Scientist: Which surface of the Methanobrevibacter FeoA family protein does this antibody Fv cover?

The target is: MKRTLTDAKPGETVKLVKFHDTGNVDLRRHLLGMGFVKGAEITIKKVATLGDPIEMSIKGYDVCLRKEEAENIEIK

The starting Fv is: VH: QVQLVESGGGVVKPGGSLRVSCVVSGFTFSRSIMHWVRQAPGKGLEWVSSIIGKGAIKNYAESVKGRFTISRDNAKNSLYLQMNSLRAEDTAVYYCARGNMRSVREPWLDPWGQGTLVTVSS VL: QAVVTQPPSVSGAPGQRVIISCTGSGSYIGPGNYVHWYQQLPGTAPKLLIYGNNKRPSGVPDRFSGSKSGTSASLAITGLQAEDEADYYCQSLGEPLVLVFGGGTKLTVL

Predicted structure:
Amino acid sequence: MKRTLTDAKPGETVKLVKFHDTGNVDLRRHLLGMGFVKGAEITIKKVATLGDPIEMSIKGYDVCLRKEEAENIEIK
Amino acid sequence: QVQLVESGGGVVKPGGSLRVSCVVSGFTFSRSIMHWVRQAPGKGLEWVSSIIGKGAIKNYAESVKGRFTISRDNAKNSLYLQMNSLRAEDTAVYYCARGNMRSVREPWLDPWGQGTLVTVSS
Amino acid sequence: QAVVTQPPSVSGAPGQRVIISCTGSGSYIGPGNYVHWYQQLPGTAPKLLIYGNNKRPSGVPDRFSGSKSGTSASLAITGLQAEDEADYYCQSLGEPLVLVFGGGTKLTVL
């Protein structure tokens, strides 16, 4: 039972473990280019009412992800 | 109220250098993605550069790589673009803009500053 | 040549509907990508008009609308008014954080 970024609650700080293999190479490239790398610390700031988008902090800046993007990111 | 005010434009000779600045207020600058976009007279918009965080991630248009450096001073709420080895084709109005997104795949620009004109002329 | 293309110009009479297209490859406008639109009135800075394909920021009239299908996005302006005479730019994303603008469309109100 692996946690994904969608399982983290507002205020929680987690570390990125890996991307799940979904075949979406393009999304992975964009995540990597924005600093979503193995070992990156991510702090969840806000989750919108429907769970989408998820606002977070990574590498000292704020970014949003959609639920479908975040669910492919394994954390610890 | 969010404000972006560019300054530092002027006339410079080919091969010269110039730094343009953007001073911001009304949002948390230190945590925002910022961009430079330029527009040559009578031409369209061209993205120039982006900066994230304390400068850990910077991206440049191919046409300016190696000549332009984006930077920021979060304590002064200021964004900079250092332009070296200037060419005639760098003549443009330079706009700063705040980055927004709902996803890493969906960045857009809002708001924009008023722009500052850089003219590269002999 | 812009990798995302727009017609150089469009025109319409007051009250009419005009459509401005924005076309690119699937890596710029296809599934999973989003198109934004900016209005630039003469002598002014660009202003956000539409974001996320079809969303209007506060203050933008509902006669402006956006859509995306396949590798094409469209800005529709209904009830055309003289003050709509401006340049319109679409914007998408290329490589990570590499923003890509269309070449722009000059709208003339006849």

Colleague: It covers a helical patch from Asp26 to Met34 and a stretch from Lys59 to Glu69, both mixing hydrophobic and charged side chains. All structures and outcomes here are computed predictions, not laboratory measurements. Antibody residues are marked heavy or light and numbered sequentially along each chain; the rest are the target's. Each variant is compared with the reference, the best design so far.

Scientist: Does swapping heavy methionine 101 to serine and heavy serine 103 to glycine leave binding unchanged?

Colleague: No, predicted binding goes up, and this becomes the reference. Heavy 101 gives up packing against Met34 and Val63, and heavy 103 loses its hydrogen bond to Glu69. The backbone of heavy Val104 bonds to Glu69 instead, perhaps because the loop settles differently.

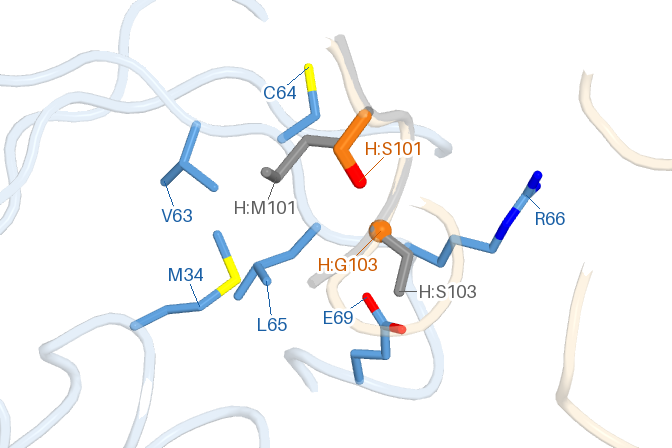
Heavy serine 103 to glycine and methionine 101 to serine near Met34, Val63 and Glu69, with old side chains gray, new ones orange and target residues blue. In every panel, a dashed line is a polar contact in that particular model; some don't hold up in repeat predictions, and the text doesn't count them.

Scientist: Briefly, what is the expected effect of heavy arginine 105 to phenylalanine with light glutamate 95 to glycine?

Colleague: Essentially none is expected, so the reference stays. Salt bridges to Asp26 and Arg29 disappear, while the phenylalanine adds packing against Leu27, which may compensate.

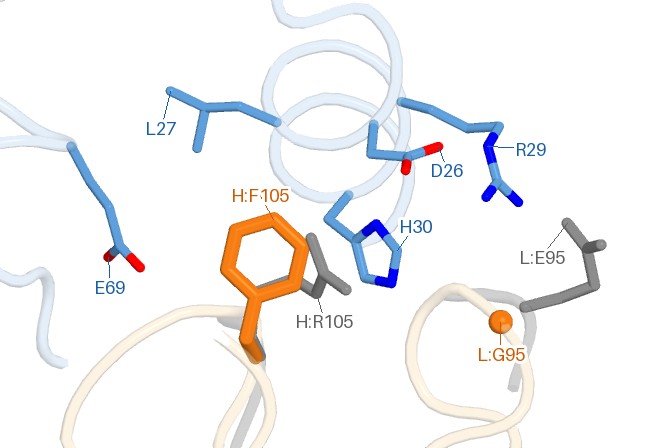
Heavy arginine 105 to phenylalanine and light glutamate 95 to glycine near Asp26, Leu27 and Arg29.

Scientist: How would heavy arginine 31 to serine with light proline 96 to leucine change the interaction?

Colleague: It would weaken it, the prediction says. The serine keeps hydrogen bonding to Asp62 but loses arginine's salt bridge there and its bond to Ser57. The leucine touches Arg29 but loses proline's contact with His30. Either swap could be responsible.

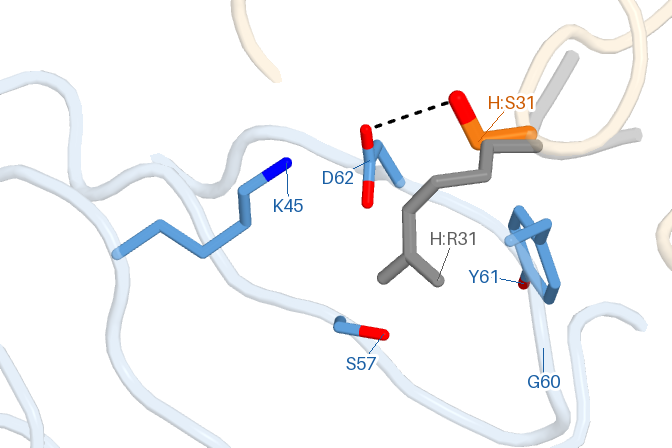
Heavy arginine 31 to serine near Lys45, Ser57 and Asp62.

Scientist: Does returning heavy glycine 103 to serine leave binding unchanged?

Colleague: No, predicted binding goes down, although serine regains its Glu69 hydrogen bond and Arg66 packing. Glycine's small size or backbone freedom seems worth more than those contacts.

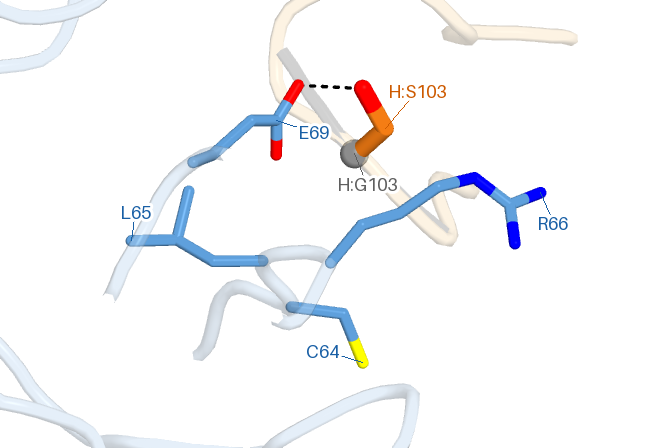
Heavy glycine 103 to serine near Arg66 and Glu69.

Scientist: What is expected from heavy serine 30 to aspartate, heavy arginine 105 to histidine, light glutamate 95 to aspartate and light proline 96 to methionine?

Colleague: Much weaker predicted binding, with no reliable placement of the antibody. The shorter replacements at heavy 105 and light 95 might break the salt bridges to Asp26 and Arg29, but no swap is isolated.

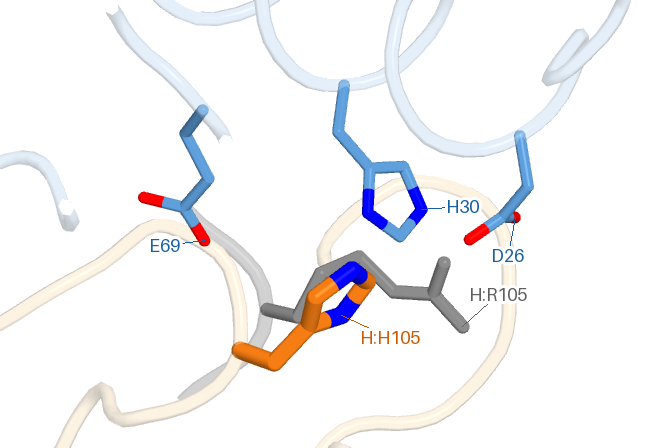
Heavy arginine 105 to histidine near Asp26 and His30.

Scientist: How would heavy lysine 54 to aspartate, heavy alanine 56 to serine, heavy arginine 105 to phenylalanine and light leucine 93 to valine change the interaction?

Colleague: They would strengthen the modelled interaction, and all carry forward. Heavy 54, previously without a stable contact, now meets Lys59 through packing and a backbone hydrogen bond, plausibly because like charges no longer repel. Heavy Ser56 grazes Lys59. Heavy Phe105 trades the Asp26 salt bridge for added Leu27 packing, and light Val93 stays against His30.

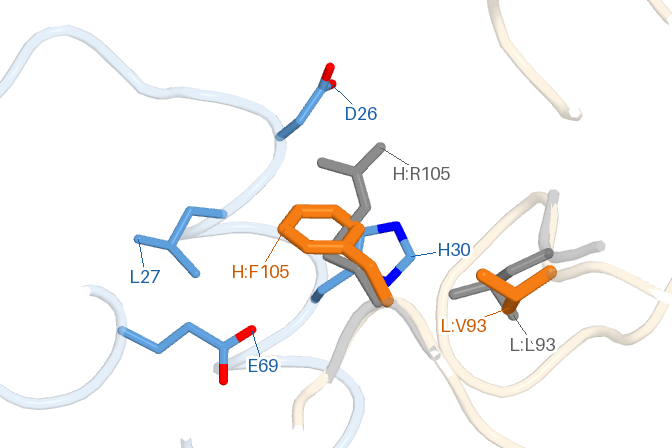
Heavy arginine 105 to phenylalanine and light leucine 93 to valine near Asp26, Leu27 and His30.

Scientist: Do heavy arginine 102 to leucine, heavy glycine 103 to serine, heavy valine 104 to tryptophan and light tyrosine 34 to phenylalanine leave binding unchanged?

Colleague: No, predicted binding drops sharply, and the complex becomes uncertain. Heavy Val104 nestles against His30, Leu31 and Met34, where tryptophan may not fit, and the serine is already unfavorable alone.

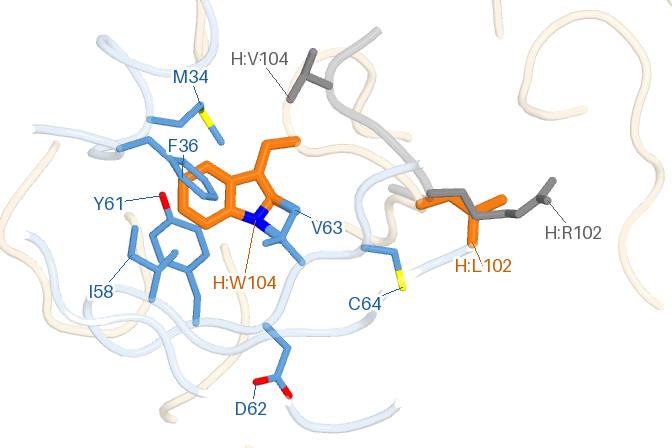
Heavy valine 104 to tryptophan and arginine 102 to leucine, with Met34, Phe36, Tyr61 and Val63.

Scientist: What is the expected effect of heavy isoleucine 52 to threonine?

Colleague: It is expected to enhance binding, giving a new reference. Threonine keeps the Tyr61 contact but leaves Lys59, which now forms a salt bridge with heavy Asp54 and a hydrogen bond with heavy Ser56. The smaller, polar side chain may make room for that arrangement.

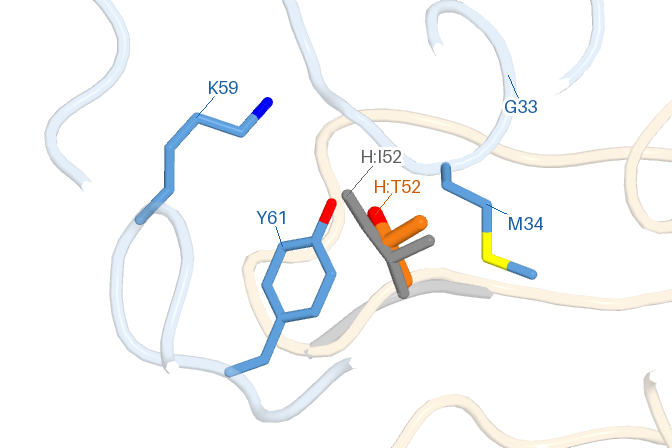
Heavy isoleucine 52 to threonine near Lys59 and Tyr61.

Scientist: How would heavy threonine 52 to methionine, heavy arginine 102 to leucine, heavy phenylalanine 105 to leucine and light leucine 97 to tyrosine change things?

Colleague: They would greatly weaken predicted binding. The original residues rest against Tyr61, Pro53, the helix around Leu27, and Met34, respectively. With no trustworthy new structure, the cause stays open.

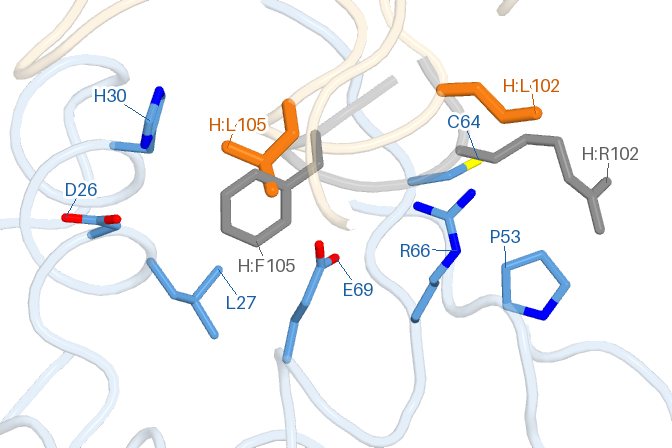
Heavy phenylalanine 105 to leucine and arginine 102 to leucine, with Leu27, His30, Pro53 and Arg66.

Scientist: Do light proline 96 to isoleucine and light leucine 97 to methionine leave binding unchanged?

Colleague: No, predicted binding falls steeply. Both keep their helix contacts, and isoleucine adds Gly33, but heavy Asp54 and heavy Ser56 lose their bonds to Lys59. Extra packing here may shift the antibody at a cost elsewhere.

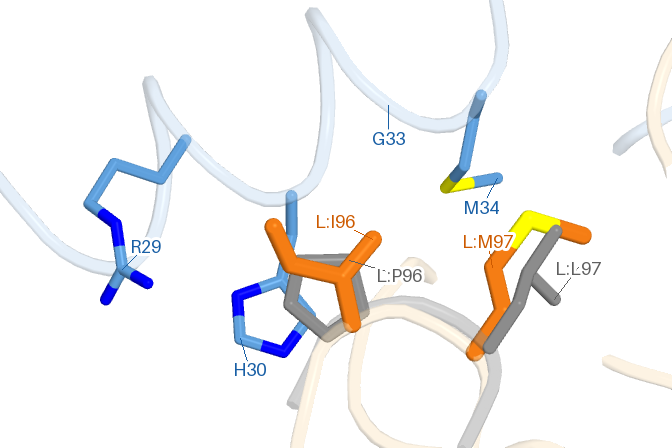
Light proline 96 to isoleucine and leucine 97 to methionine near Arg29, His30, Gly33 and Met34.

Scientist: In short, what should I expect from heavy aspartate 54 to serine?

Colleague: It is expected to diminish binding greatly. Serine bonds to the Lys59 backbone and touches Gly60, but the salt bridge, the Tyr61 packing and heavy Ser56's hydrogen bond vanish. That suggests the negative charge anchors this loop.

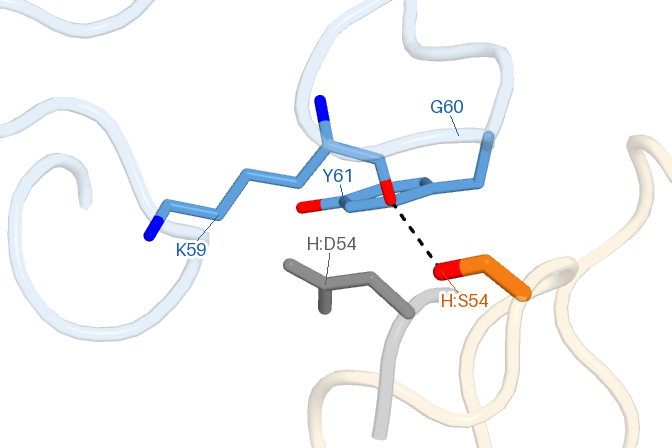
Heavy aspartate 54 to serine near Lys59, Gly60 and Tyr61.

Scientist: How would heavy glycine 53 to proline, heavy aspartate 54 to asparagine, light glutamate 95 to aspartate and light leucine 97 to histidine change the interaction?

Colleague: They would weaken it severely in the prediction, leaving no dependable arrangement. Asparagine lacks the charge that pairs with Lys59, though a stiffened loop or disturbed contacts with Arg29 and Met34 could contribute.

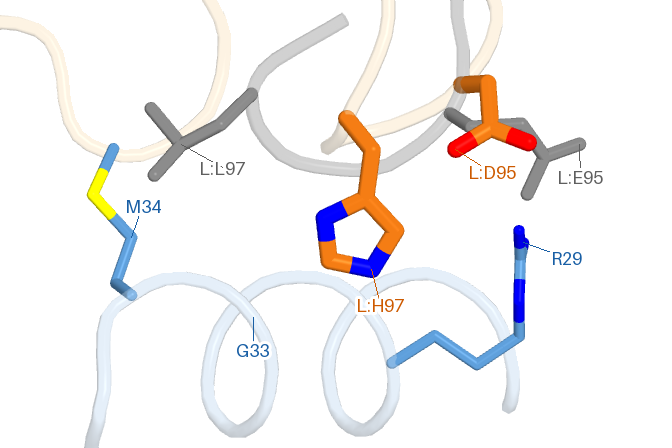
Light leucine 97 to histidine and glutamate 95 to aspartate, overlaid on the reference's pose near Arg29 and Met34.

Scientist: Do heavy isoleucine 33 to leucine, heavy threonine 52 to valine, heavy glycine 103 to alanine and light leucine 97 to isoleucine leave binding unchanged?

Colleague: No, predicted binding is far weaker, and the antibody's position is unclear. These conservative swaps reshape residues lying against Tyr61 and Met34 and add a methyl at heavy 103, so exact shape may matter.

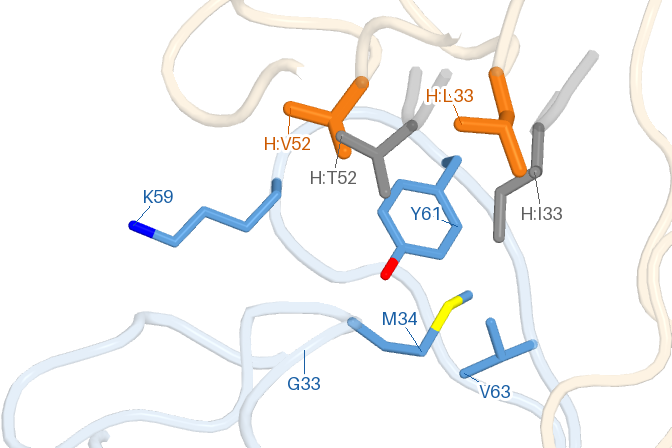
Heavy threonine 52 to valine and isoleucine 33 to leucine, with Met34, Lys59 and Tyr61.

Scientist: What is the expected effect of light tyrosine 34 to phenylalanine alone?

Colleague: Little or none is expected, and the reference stays. Either ring only brushes Arg66, so the hydroxyl seems dispensable here.

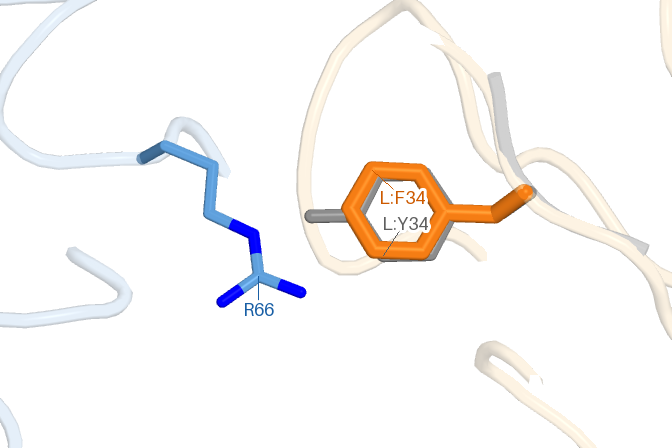
Light tyrosine 34 to phenylalanine near Arg66.

Scientist: How would heavy arginine 102 to glutamine with light tyrosine 34 to aspartate change the interaction?

Colleague: They would greatly weaken predicted binding, with no convincing complex. Removing a positive charge and adding a negative one near Arg66 looks helpful, so simple charge matching doesn't explain this. Losing arginine's packing against Pro53, or the aromatic ring, might.

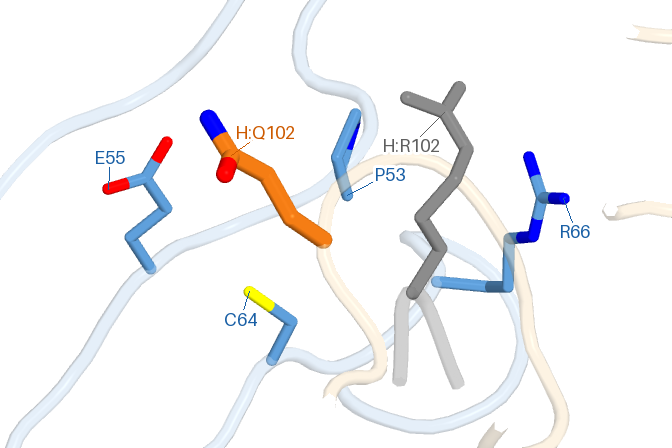
Heavy arginine 102 to glutamine, overlaid on the reference's pose near Pro53 and Arg66.

Scientist: Which design is best overall?

Colleague: The one carrying heavy Thr52, Asp54, Ser56, Ser101, Gly103 and Phe105, plus light Val93. It is predicted to bind far better than the start, with a confidently modelled interface.

Its sequence is: VH: QVQLVESGGGVVKPGGSLRVSCVVSGFTFSRSIMHWVRQAPGKGLEWVSSITGDGSIKNYAESVKGRFTISRDNAKNSLYLQMNSLRAEDTAVYYCARGNSRGVFEPWLDPWGQGTLVTVSS VL: QAVVTQPPSVSGAPGQRVIISCTGSGSYIGPGNYVHWYQQLPGTAPKLLIYGNNKRPSGVPDRFSGSKSGTSASLAITGLQAEDEADYYCQSVGEPLVLVFGGGTKLTVL

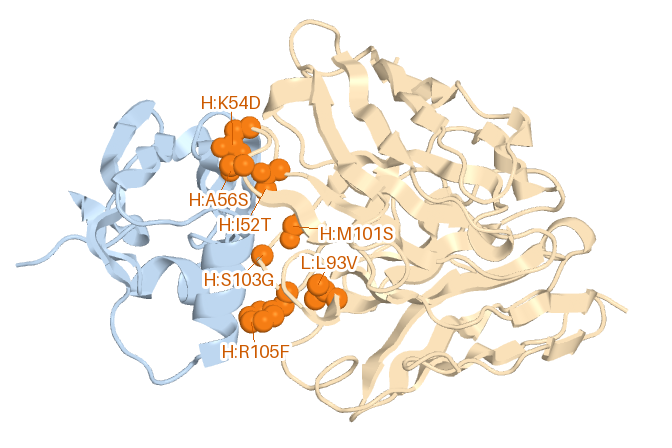
The whole final complex, target pale blue and binder pale orange, with side chains that differ from the start as orange spheres.

Scientist: What does this target want from a binder?

Colleague: At Lys59 and Tyr61, the predictions favor a negative charge at heavy 54 and a small, polar threonine at heavy 52, accompanied by heavy Ser56 and hydrophobic heavy Ile33. They also favor glycine at heavy 103.

Less directly supported is the hydrophobic cover over the helix: heavy Val104 and Phe105, and light Val93, Pro96 and Leu97. Around it, light Glu95 pairs with Arg29, heavy Glu106 pairs with Arg66, heavy Arg31 meets Asp62, and heavy Arg102 rests on Pro53.

The predictions argue against neutralizing heavy 54, enlarging heavy 103, or gaining helix contacts at the expense of the bonds to Lys59.